We start with a nanobody set against a 2Fe-2S iron-sulfur cluster binding domain-containing protein from Cytophagales. Every structure here comes from a model, and every effect on binding is predicted from those structures, not measured.

The target: MSIHRANITVTVLYEGREHVLRTYTHEYRSLMALIYDKLYVVNFGDCKGIGRCGTCHVRLPEDAEETLLIRSGNEPNTLGKMTGVLPTSRLSCHMPIDERLHALRVEIMQDEEPGLY

The starting nanobody, numbered sequentially along its chain: QVQLVESGGGLVQPGGSLRLSCAASRSISDSYAVGWYRQAPGKERESVASHPYYSSPKYADSVKGRFTISRDNAKNTVYLQMNSLKPEDTAVYYCTTISRRTFETSWGQGTQVTVSS

Predicted complex (target, then binder):
């Protein structure tokens, strides 16, 4: 069965600025890899694979599809050791790029305190 | 939706100053990141200044030390103070807000700034 390829656009919010990233399914291993390649974010993804991947922390909007909020692997344990984690927080290294990400807006969470809405 | 109306643009000589204002149709408290973008003819729109939700303002390298973003939440107004203007600052300037909750971005219609002798 051939792999379905679909164009994916993700809008990344970083330092109060919008960055529109264009890719397609299976081009990058994860959302973290896409962000790392397309944007310069200090220390983003620096701790790849050591359980301190908190540098790839992103937040999804409150109205994100519920399936996008499901954490996988060691993600809950890593997030549980961090400060500033919100109900919609994810580690972008655990987010594969599939059609559910199309048109998603995400915020990079680095060194900033979470707030209440 | 937040509706935004910019004002304060105009023609100014190199080295001069202008202050742009952006009136918002509703409260733009700390639940909104605010920012300014500009677009020169034939160029892509670029971020000039941003004031993230919980951190200090950020600036494009080309305007650091010359431009200052500020906001007055009581007046629902965002400002861009532009000093030491150069011909390369000539552009349409757009005010933006980004909702902390939904990440929806609102844009104004823009105001023209022209810097020429």
């Amino acid at each position: 069965m051939s792999i379905h390829r679909a164009n994916i656009t993700v809008t990344v919010l970083y330092e109060g600025r919008e960055h529109v990233l264009r890719t397609y399914t299976h081009e990058y291993r994860s959302l973290m890899a896409l962000i790392y390649d397309k944007l310069y974010v200090v220390n983003f993804g620096d701790c790849k694979g050591i359980g301190r991947c908190g540098t790839c922390h992103v937040r999804l909007p409150e109205d994100a599809e519920e399936t996008l909020l499901i954490r996988s692997g060691n993600e809950p344990n890593t997030l549980g050791k961090m400060t500033g984690v919100l109900p919609t927080s994810r580690l972008s290294c655990h987010m594969p790029i599939d059609e559910r990400l199309h048109a998603l807006r995400v915020e990079i969470m680095q060194d900033e305190e979470p707030g209440l809405y | 939706q937040v509706q935004l109306v910019e004002s304060g643009g105009g023609l100014v000589q190199p080295g001069g100053s202008l202050r742009l204002s952006c009136a918002a149709s509703r409260s733009i408290s700390d639940s909104y990141a605010v920012g300014w973008y500009r677009q020169a003819p034939g160029k892509e729109r670029e971020s000039v200044a941003s004031h993230p939700y919980y951190s200090s303002p950020k600036y494009a390298d080309s305007v650091k030390g010359r431009f200052t973003i500020s906001r007055d939440n009581a007046k629902n107004t965002v400002y861009l103070q532009m000093n030491s203007l150069k011909p390369e600052d000539t552009a349409v300037y757009y005010c933006t807000t980004i909702s902390r909750r939904t990440f929806e971005t609102s844009w104004g219609q823009g105001t023209q700034v022209t810097v020429s002798s």

The binder sits across a patch of strands and loops. In CDR3, Ile98 and Phe103 meet target Leu13, while Arg101 forms a salt bridge with target Glu62. CDR2 covers the target's Glu15–Gly16 loop, and the framework reaches target Arg17 and Glu18. Each trial changes the best binder so far, which we call the template.

## Trial 1

We change serine 50 to threonine and isoleucine 98 to valine. The serine hydrogen-bonds to target Glu15's backbone, and the isoleucine rests on target Leu13. Computed binding goes down. No reliable pose emerges, perhaps because these spots are sensitive to even one methyl group.

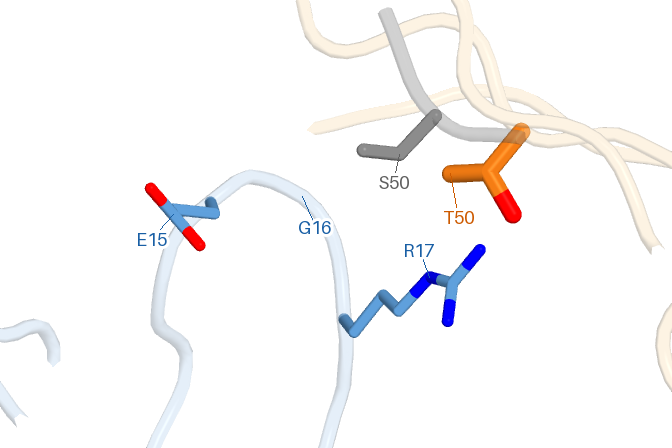
Serine 50 to threonine, old side chain gray and new orange, with target Glu15, Gly16 and Arg17 in blue. Here and below, any dashes link polar atoms that lie close in one sampled model; the text counts only contacts that most of the models share.

## Trial 2

Next come serine 99 to glutamate and phenylalanine 103 to leucine. The serine has no steady partner; the ring spans target Leu13, Arg59 to Pro61, and Arg105 to Glu107. This is a predicted gain, and our new template. Leu103 gives up target Arg59 and Leu60 but keeps the rest, and Ile98 now reaches target Gly16. Glu99 finds no partner, so a better leucine fit seems the likelier cause, though it isn't isolated.

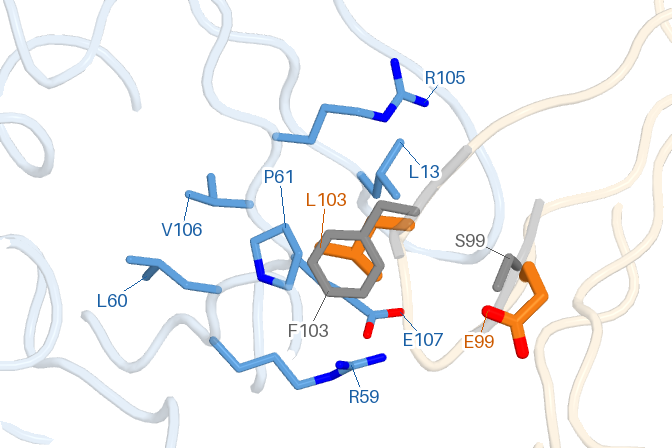
Phenylalanine 103 to leucine and serine 99 to glutamate, with target Leu13 and Pro61.

## Trial 3

We change proline 52 to histidine, tyrosine 54 to glutamine and isoleucine 98 to glutamate. The proline touches target Glu15, the isoleucine target Leu13 and Gly16, and the tyrosine nothing steadily. The variant scores far below the template and cannot be placed confidently. A carboxylate probably suits that nonpolar leucine poorly.

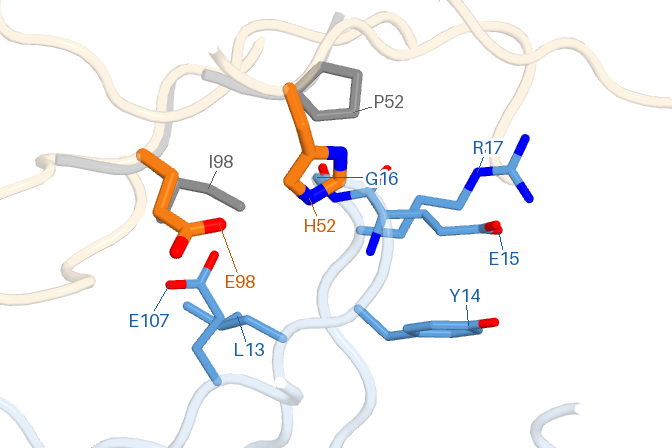
Isoleucine 98 to glutamate and proline 52 to histidine, laid onto the earlier pose by target Leu13 and Glu15.

## Trial 4

Now we take arginine 100 to valine, leucine 103 to glycine and glutamate 104 to tyrosine. The arginine's backbone bonds to target Arg59, the leucine covers the patch around target Pro61, and the glutamate grazes target Arg105. The predicted loss is large, with no dependable pose. Glycine presumably leaves that patch bare.

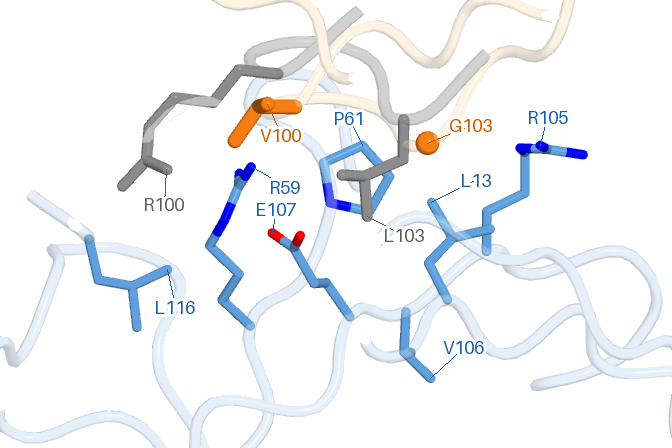
Leucine 103 to glycine and arginine 100 to valine, laid onto the earlier pose by target Arg59 and Pro61.

## Trial 5

We try isoleucine 98 to lysine, leucine 103 to phenylalanine and glutamate 104 to lysine. The first two share target Leu13; the third brushes target Arg105. Computed binding falls sharply. The pose is uncertain, but charge at the nonpolar position 98 is again a suspect.

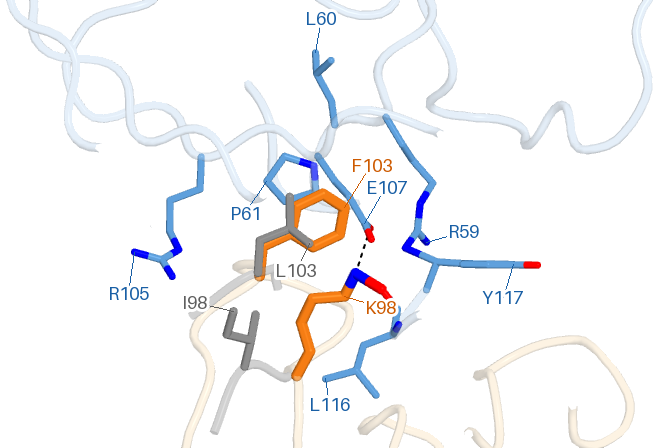
Leucine 103 to phenylalanine and isoleucine 98 to lysine, with target Pro61 and Arg105.

## Trial 6

Here we change arginine 100 to serine, beside target Arg59, and leucine 103 to phenylalanine, against target Leu13 and Pro61. The pair scores below the template. Ser100 keeps the backbone bond and the ring regains its wider contacts, but Ile98 loses target Gly16. The bulkier ring may shift how CDR3 sits.

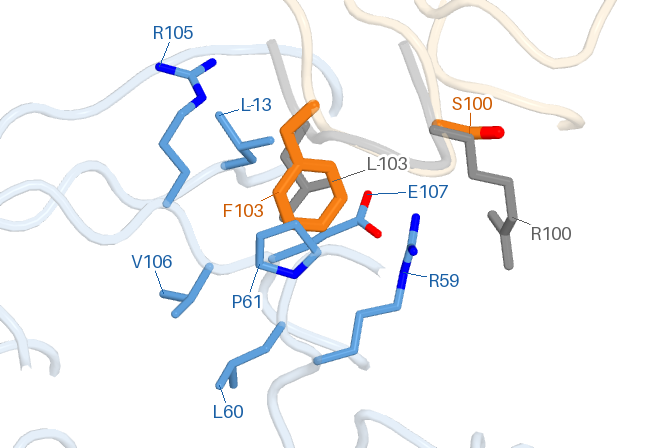
Leucine 103 to phenylalanine and arginine 100 to serine, with target Leu13 and Arg59.

## Trial 7

We change tyrosine 53 to arginine and arginine 100 to leucine. They hydrogen-bond to target Glu107 and Arg59, respectively. Computed binding holds about level, so the template stays. Position 53 loses Glu107, but binder Tyr32 picks it up, possibly compensating. Leu100 keeps its bond, which needs only backbone.

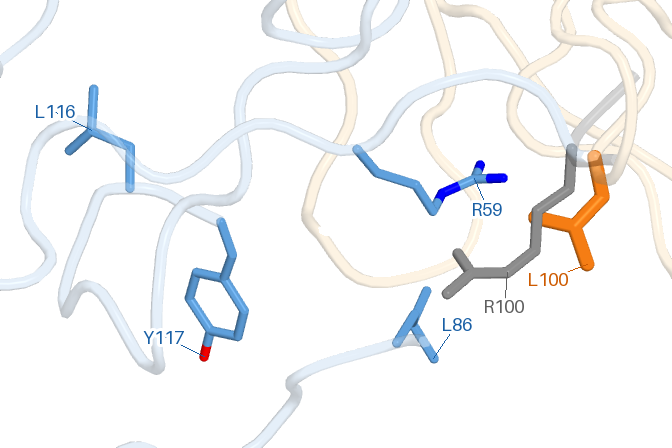
Arginine 100 to leucine, with target Arg59 and Leu86.

## Trial 8

Now come serine 31 to leucine, tyrosine 32 to valine and glutamate 104 to lysine. Only the glutamate has a partner, lightly touching target Arg105. Computed binding goes up, and all three carry forward. Val32 meets target Glu107 and binder Ala33 meets target Gly16, while Leu31 stays free and Lys104 only grazes Arg105. CDR1 may be settling closer.

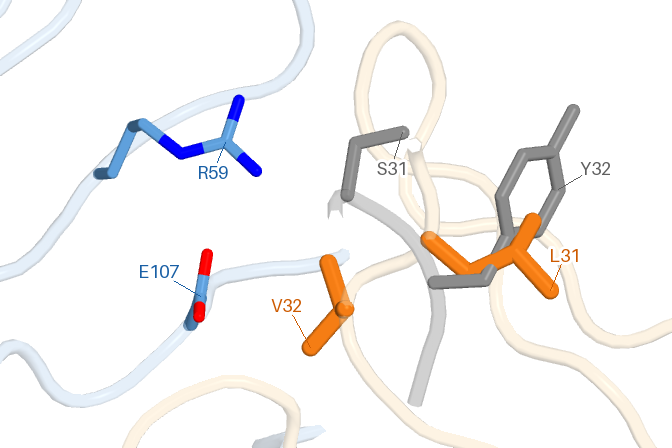
Tyrosine 32 to valine and serine 31 to leucine by target Arg59 and Glu107, with the old binder laid onto the new pose.

## Trial 9

We try isoleucine 98 to serine, arginine 100 to histidine and leucine 103 to phenylalanine. That alters both contacts with target Leu13 and the residue bonded to target Arg59. A large predicted loss follows, without a trustworthy pose. Serine is plausibly too small and polar to replace isoleucine.

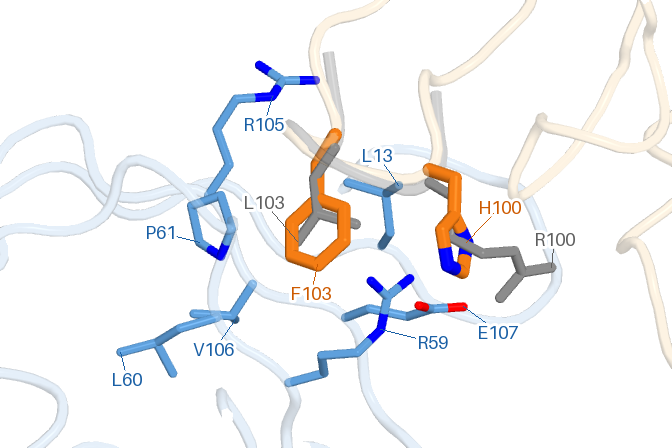
Leucine 103 to phenylalanine and arginine 100 to histidine, with target Leu13 and Arg59.

## Trial 10

Next are lysine 58 to arginine and arginine 101 to methionine. The lysine lies against target Glu15; the arginine pairs with target Glu62. Computed binding drops. Arg58 gains a salt bridge to Glu15, while Met101 keeps the backbone bond to Glu62 but loses that salt bridge. Hydrogen bonds to target Arg17 and Arg105 also disappear, so the losses may outweigh the new pairing.

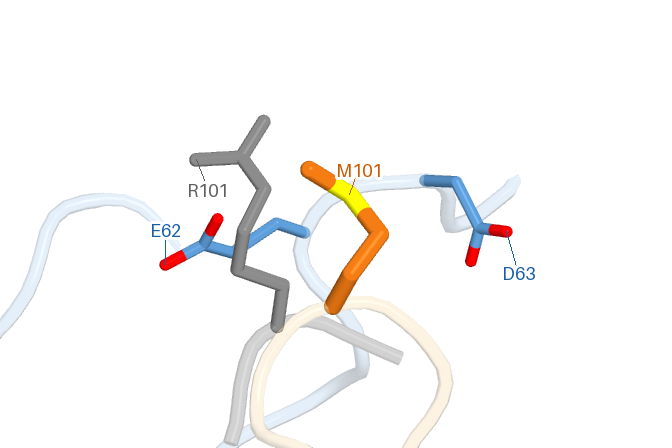
Arginine 101 to methionine, with target Glu62 and Asp63.

## Trial 11

We change leucine 103 to valine, on the patch around target Pro61, and threonine 105 to isoleucine, where the threonine hydrogen-bonds to target Glu18 and Arg105. This scores far below the template. No convincing pose forms; valine may be too short, and isoleucine lacks threonine's hydroxyl.

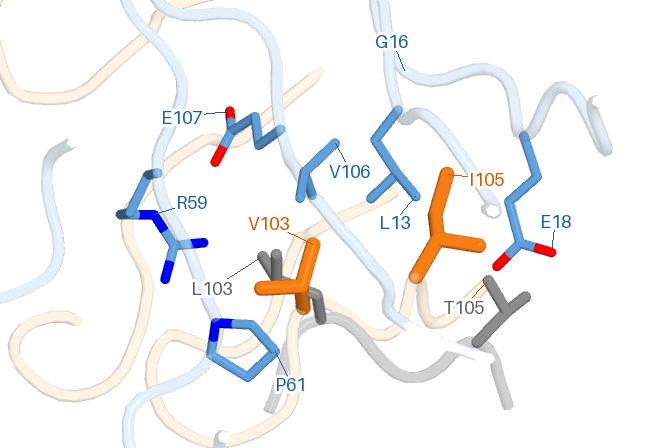
Leucine 103 to valine and threonine 105 to isoleucine, with target Glu18 and Pro61.

## Trial 12

Now we take lysine 58 to tyrosine and tyrosine 59 to histidine. The lysine touches target Glu15, and the tyrosine's backbone bonds to target Arg17. The variant scores above the template and replaces it. Tyr58 lies against both Glu15 and Arg17, while His59 has no steady contact. The broad ring plausibly suits the carbon stems of those charged side chains.

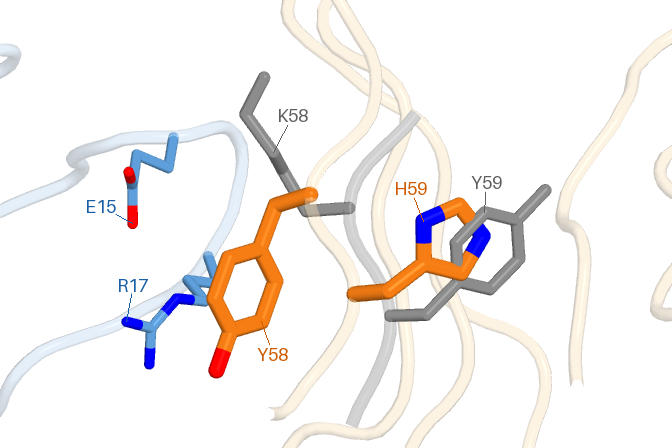
Lysine 58 to tyrosine and tyrosine 59 to histidine, with target Glu15 and Arg17.

## Trial 13

We try tyrosine 58 to asparagine and isoleucine 98 to glycine. Together, the old residues cover target Leu13 and Glu15 through Arg17. Computed binding goes down steeply. The binder has no reliable placement, probably because so much packing surface is gone.

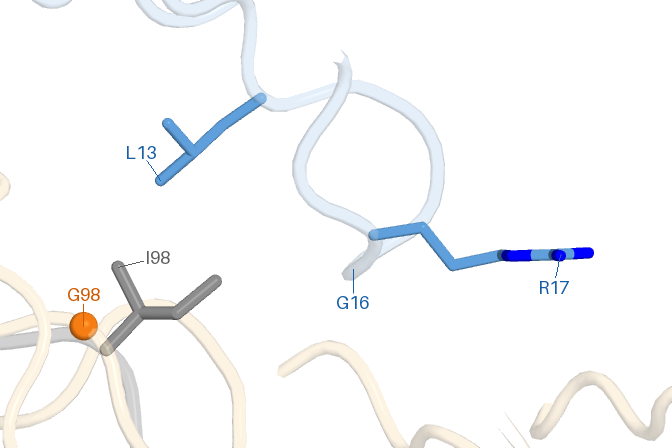
Isoleucine 98 to glycine, with target Leu13, Gly16 and Arg17.

## Trial 14

Next come tyrosine 58 to glutamate, against target Glu15 and Arg17, and leucine 103 to phenylalanine, against target Leu13 and Pro61. We see a large predicted loss. Glu58 puts negative charge beside Glu15, likely repelling it. CDR3 adds contacts, but the binder loses packing on target Gly16 and a bond to target Glu18.

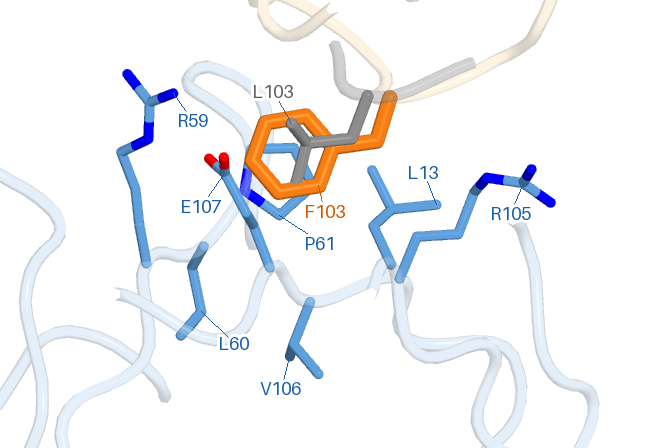
Leucine 103 to phenylalanine, with target Leu13, Pro61 and Arg105.

## Trial 15

We change tyrosine 53 to tryptophan and tyrosine 54 to phenylalanine. In this template the first has no steady partner, and the second skims target Glu112. The prediction hardly moves, and we keep the template. Trp53 stays free and Phe54 meets target Pro114, suggesting a rim that tolerates aromatic swaps.

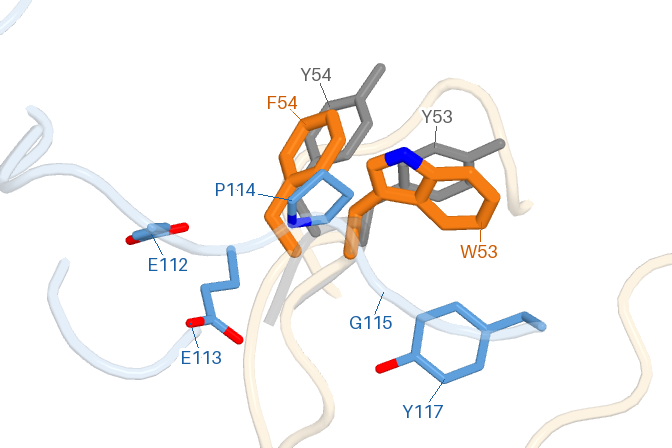
Tyrosine 54 to phenylalanine and tyrosine 53 to tryptophan, with target Glu112 and Pro114.

## Trial 16

Now we take serine 50 to glycine, serine 55 to glycine and isoleucine 98 to valine. Their target partners are Glu15 and Gly16 for the first, Glu112 for the second, and Leu13 and Gly16 for the third. The result scores far below the template. Both glycines lose contact, and Val98 keeps only Leu13, which probably loosens the hold on the target's loop.

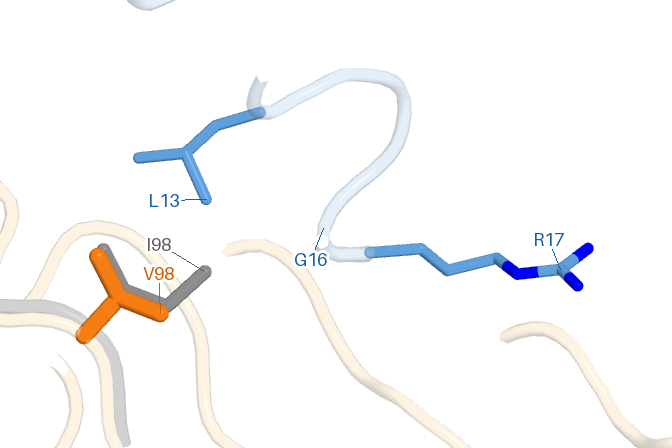
Isoleucine 98 to valine, with target Leu13 and Gly16.

## Trial 17

We try arginine 100 to tryptophan and arginine 101 to lysine. Their backbones bond to target Arg59 and Glu62, respectively. Computed binding is essentially unchanged, so the template stands. Both bonds survive, and Trp100 adds packing against target Arg59 and Leu86. The backbone seems to matter more here than added bulk.

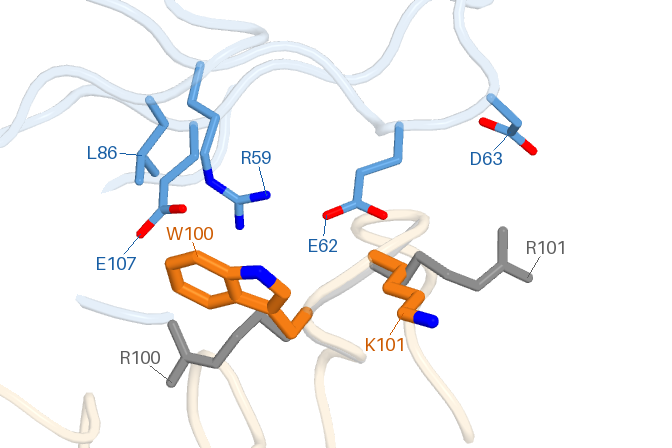
Arginine 101 to lysine and arginine 100 to tryptophan, with target Arg59, Glu62 and Leu86.

## Trial 18

We change valine 32 to tyrosine, tyrosine 58 to lysine and leucine 103 to phenylalanine. The valine grazes target Arg59 and Glu107, the tyrosine covers target Glu15 and Arg17, and the leucine sits by target Pro61. It's a predicted loss. Tyr32 adds hydrogen bonds to the target backbone, yet binder Lys58 and Ser47 no longer reach Arg17, and Ile98 leaves target Gly16. Those lost contacts may matter more.

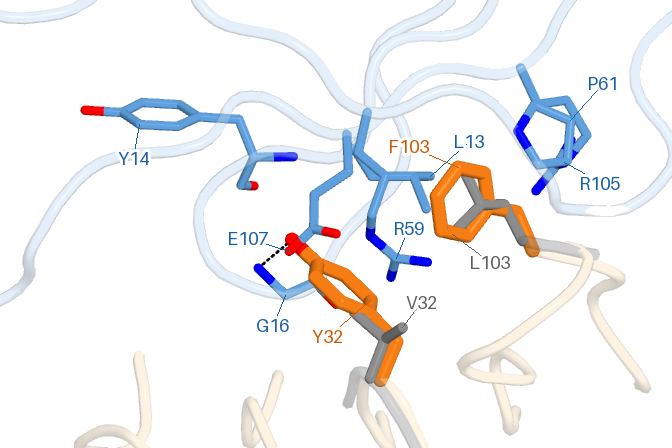
Leucine 103 to phenylalanine and valine 32 to tyrosine, with target Leu13, Tyr14 and Gly16.

## Trial 19

We take serine 55 to alanine, against target Glu112, and tyrosine 58 to arginine, against target Glu15 and Arg17. Computed binding falls a long way. Ala55 loses its contact, and Arg58 forms a salt bridge with Glu15 but gives up Arg17. Charge pairing apparently cannot replace the lost packing.

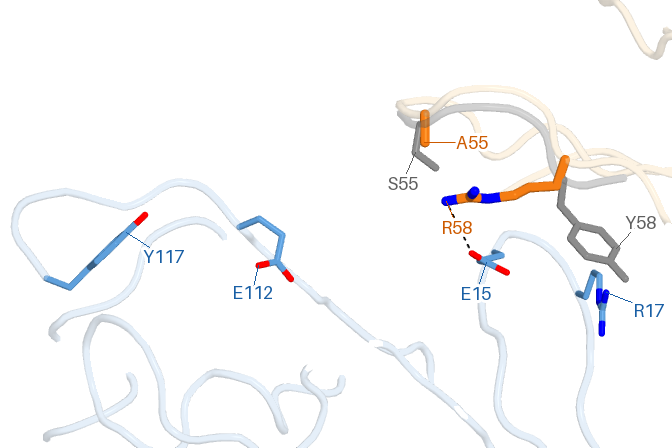
Tyrosine 58 to arginine and serine 55 to alanine, with target Glu15, Arg17 and Glu112.

## What this target wants

The best design carries the changes from trials 2, 8 and 12: Leu31, Val32, Tyr58, His59, Glu99, Leu103 and Lys104. Its predicted binding is far above the start's, and its interface is modelled with confidence.

Its sequence: QVQLVESGGGLVQPGGSLRLSCAASRSISDLVAVGWYRQAPGKERESVASHPYYSSPYHADSVKGRFTISRDNAKNTVYLQMNSLKPEDTAVYYCTTIERRTLKTSWGQGTQVTVSS

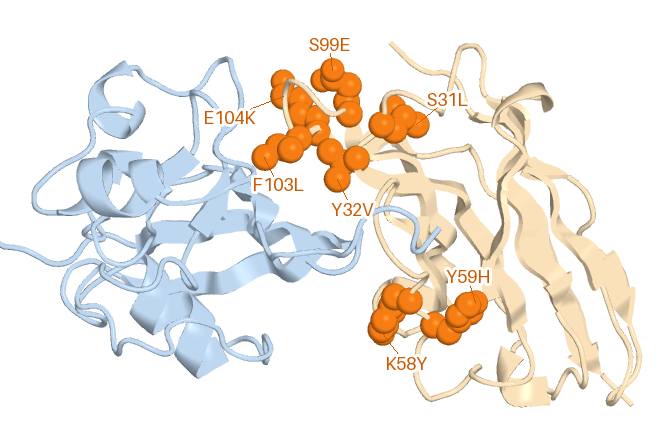
The final complex, target pale blue and binder pale orange, with side chains that differ from the start as orange spheres.

The predictions favor isoleucine at binder position 98, against target Leu13 and Gly16; leucine at 103, on the patch around target Leu13 and Pro61; and tyrosine at 58, across target Glu15 and Arg17. Around these, they favor keeping the binder's small polar Ser50, Ser55 and Thr105, and its framework contacts through Tyr37 and Ser47. Binder positions 100 and 101 bond through the backbone: 100 accepts leucine or tryptophan, while 101 may prefer a positive charge near target Glu62.

Designs score lower when they shrink or charge position 98, put phenylalanine or something smaller than leucine at 103, or trade the ring at 58 for a charged or small polar side chain. Every trial combines changes, so each preference is an inference. Together they suggest that close packing around the target's Leu13 to Arg17 stretch counts for more than an extra salt bridge.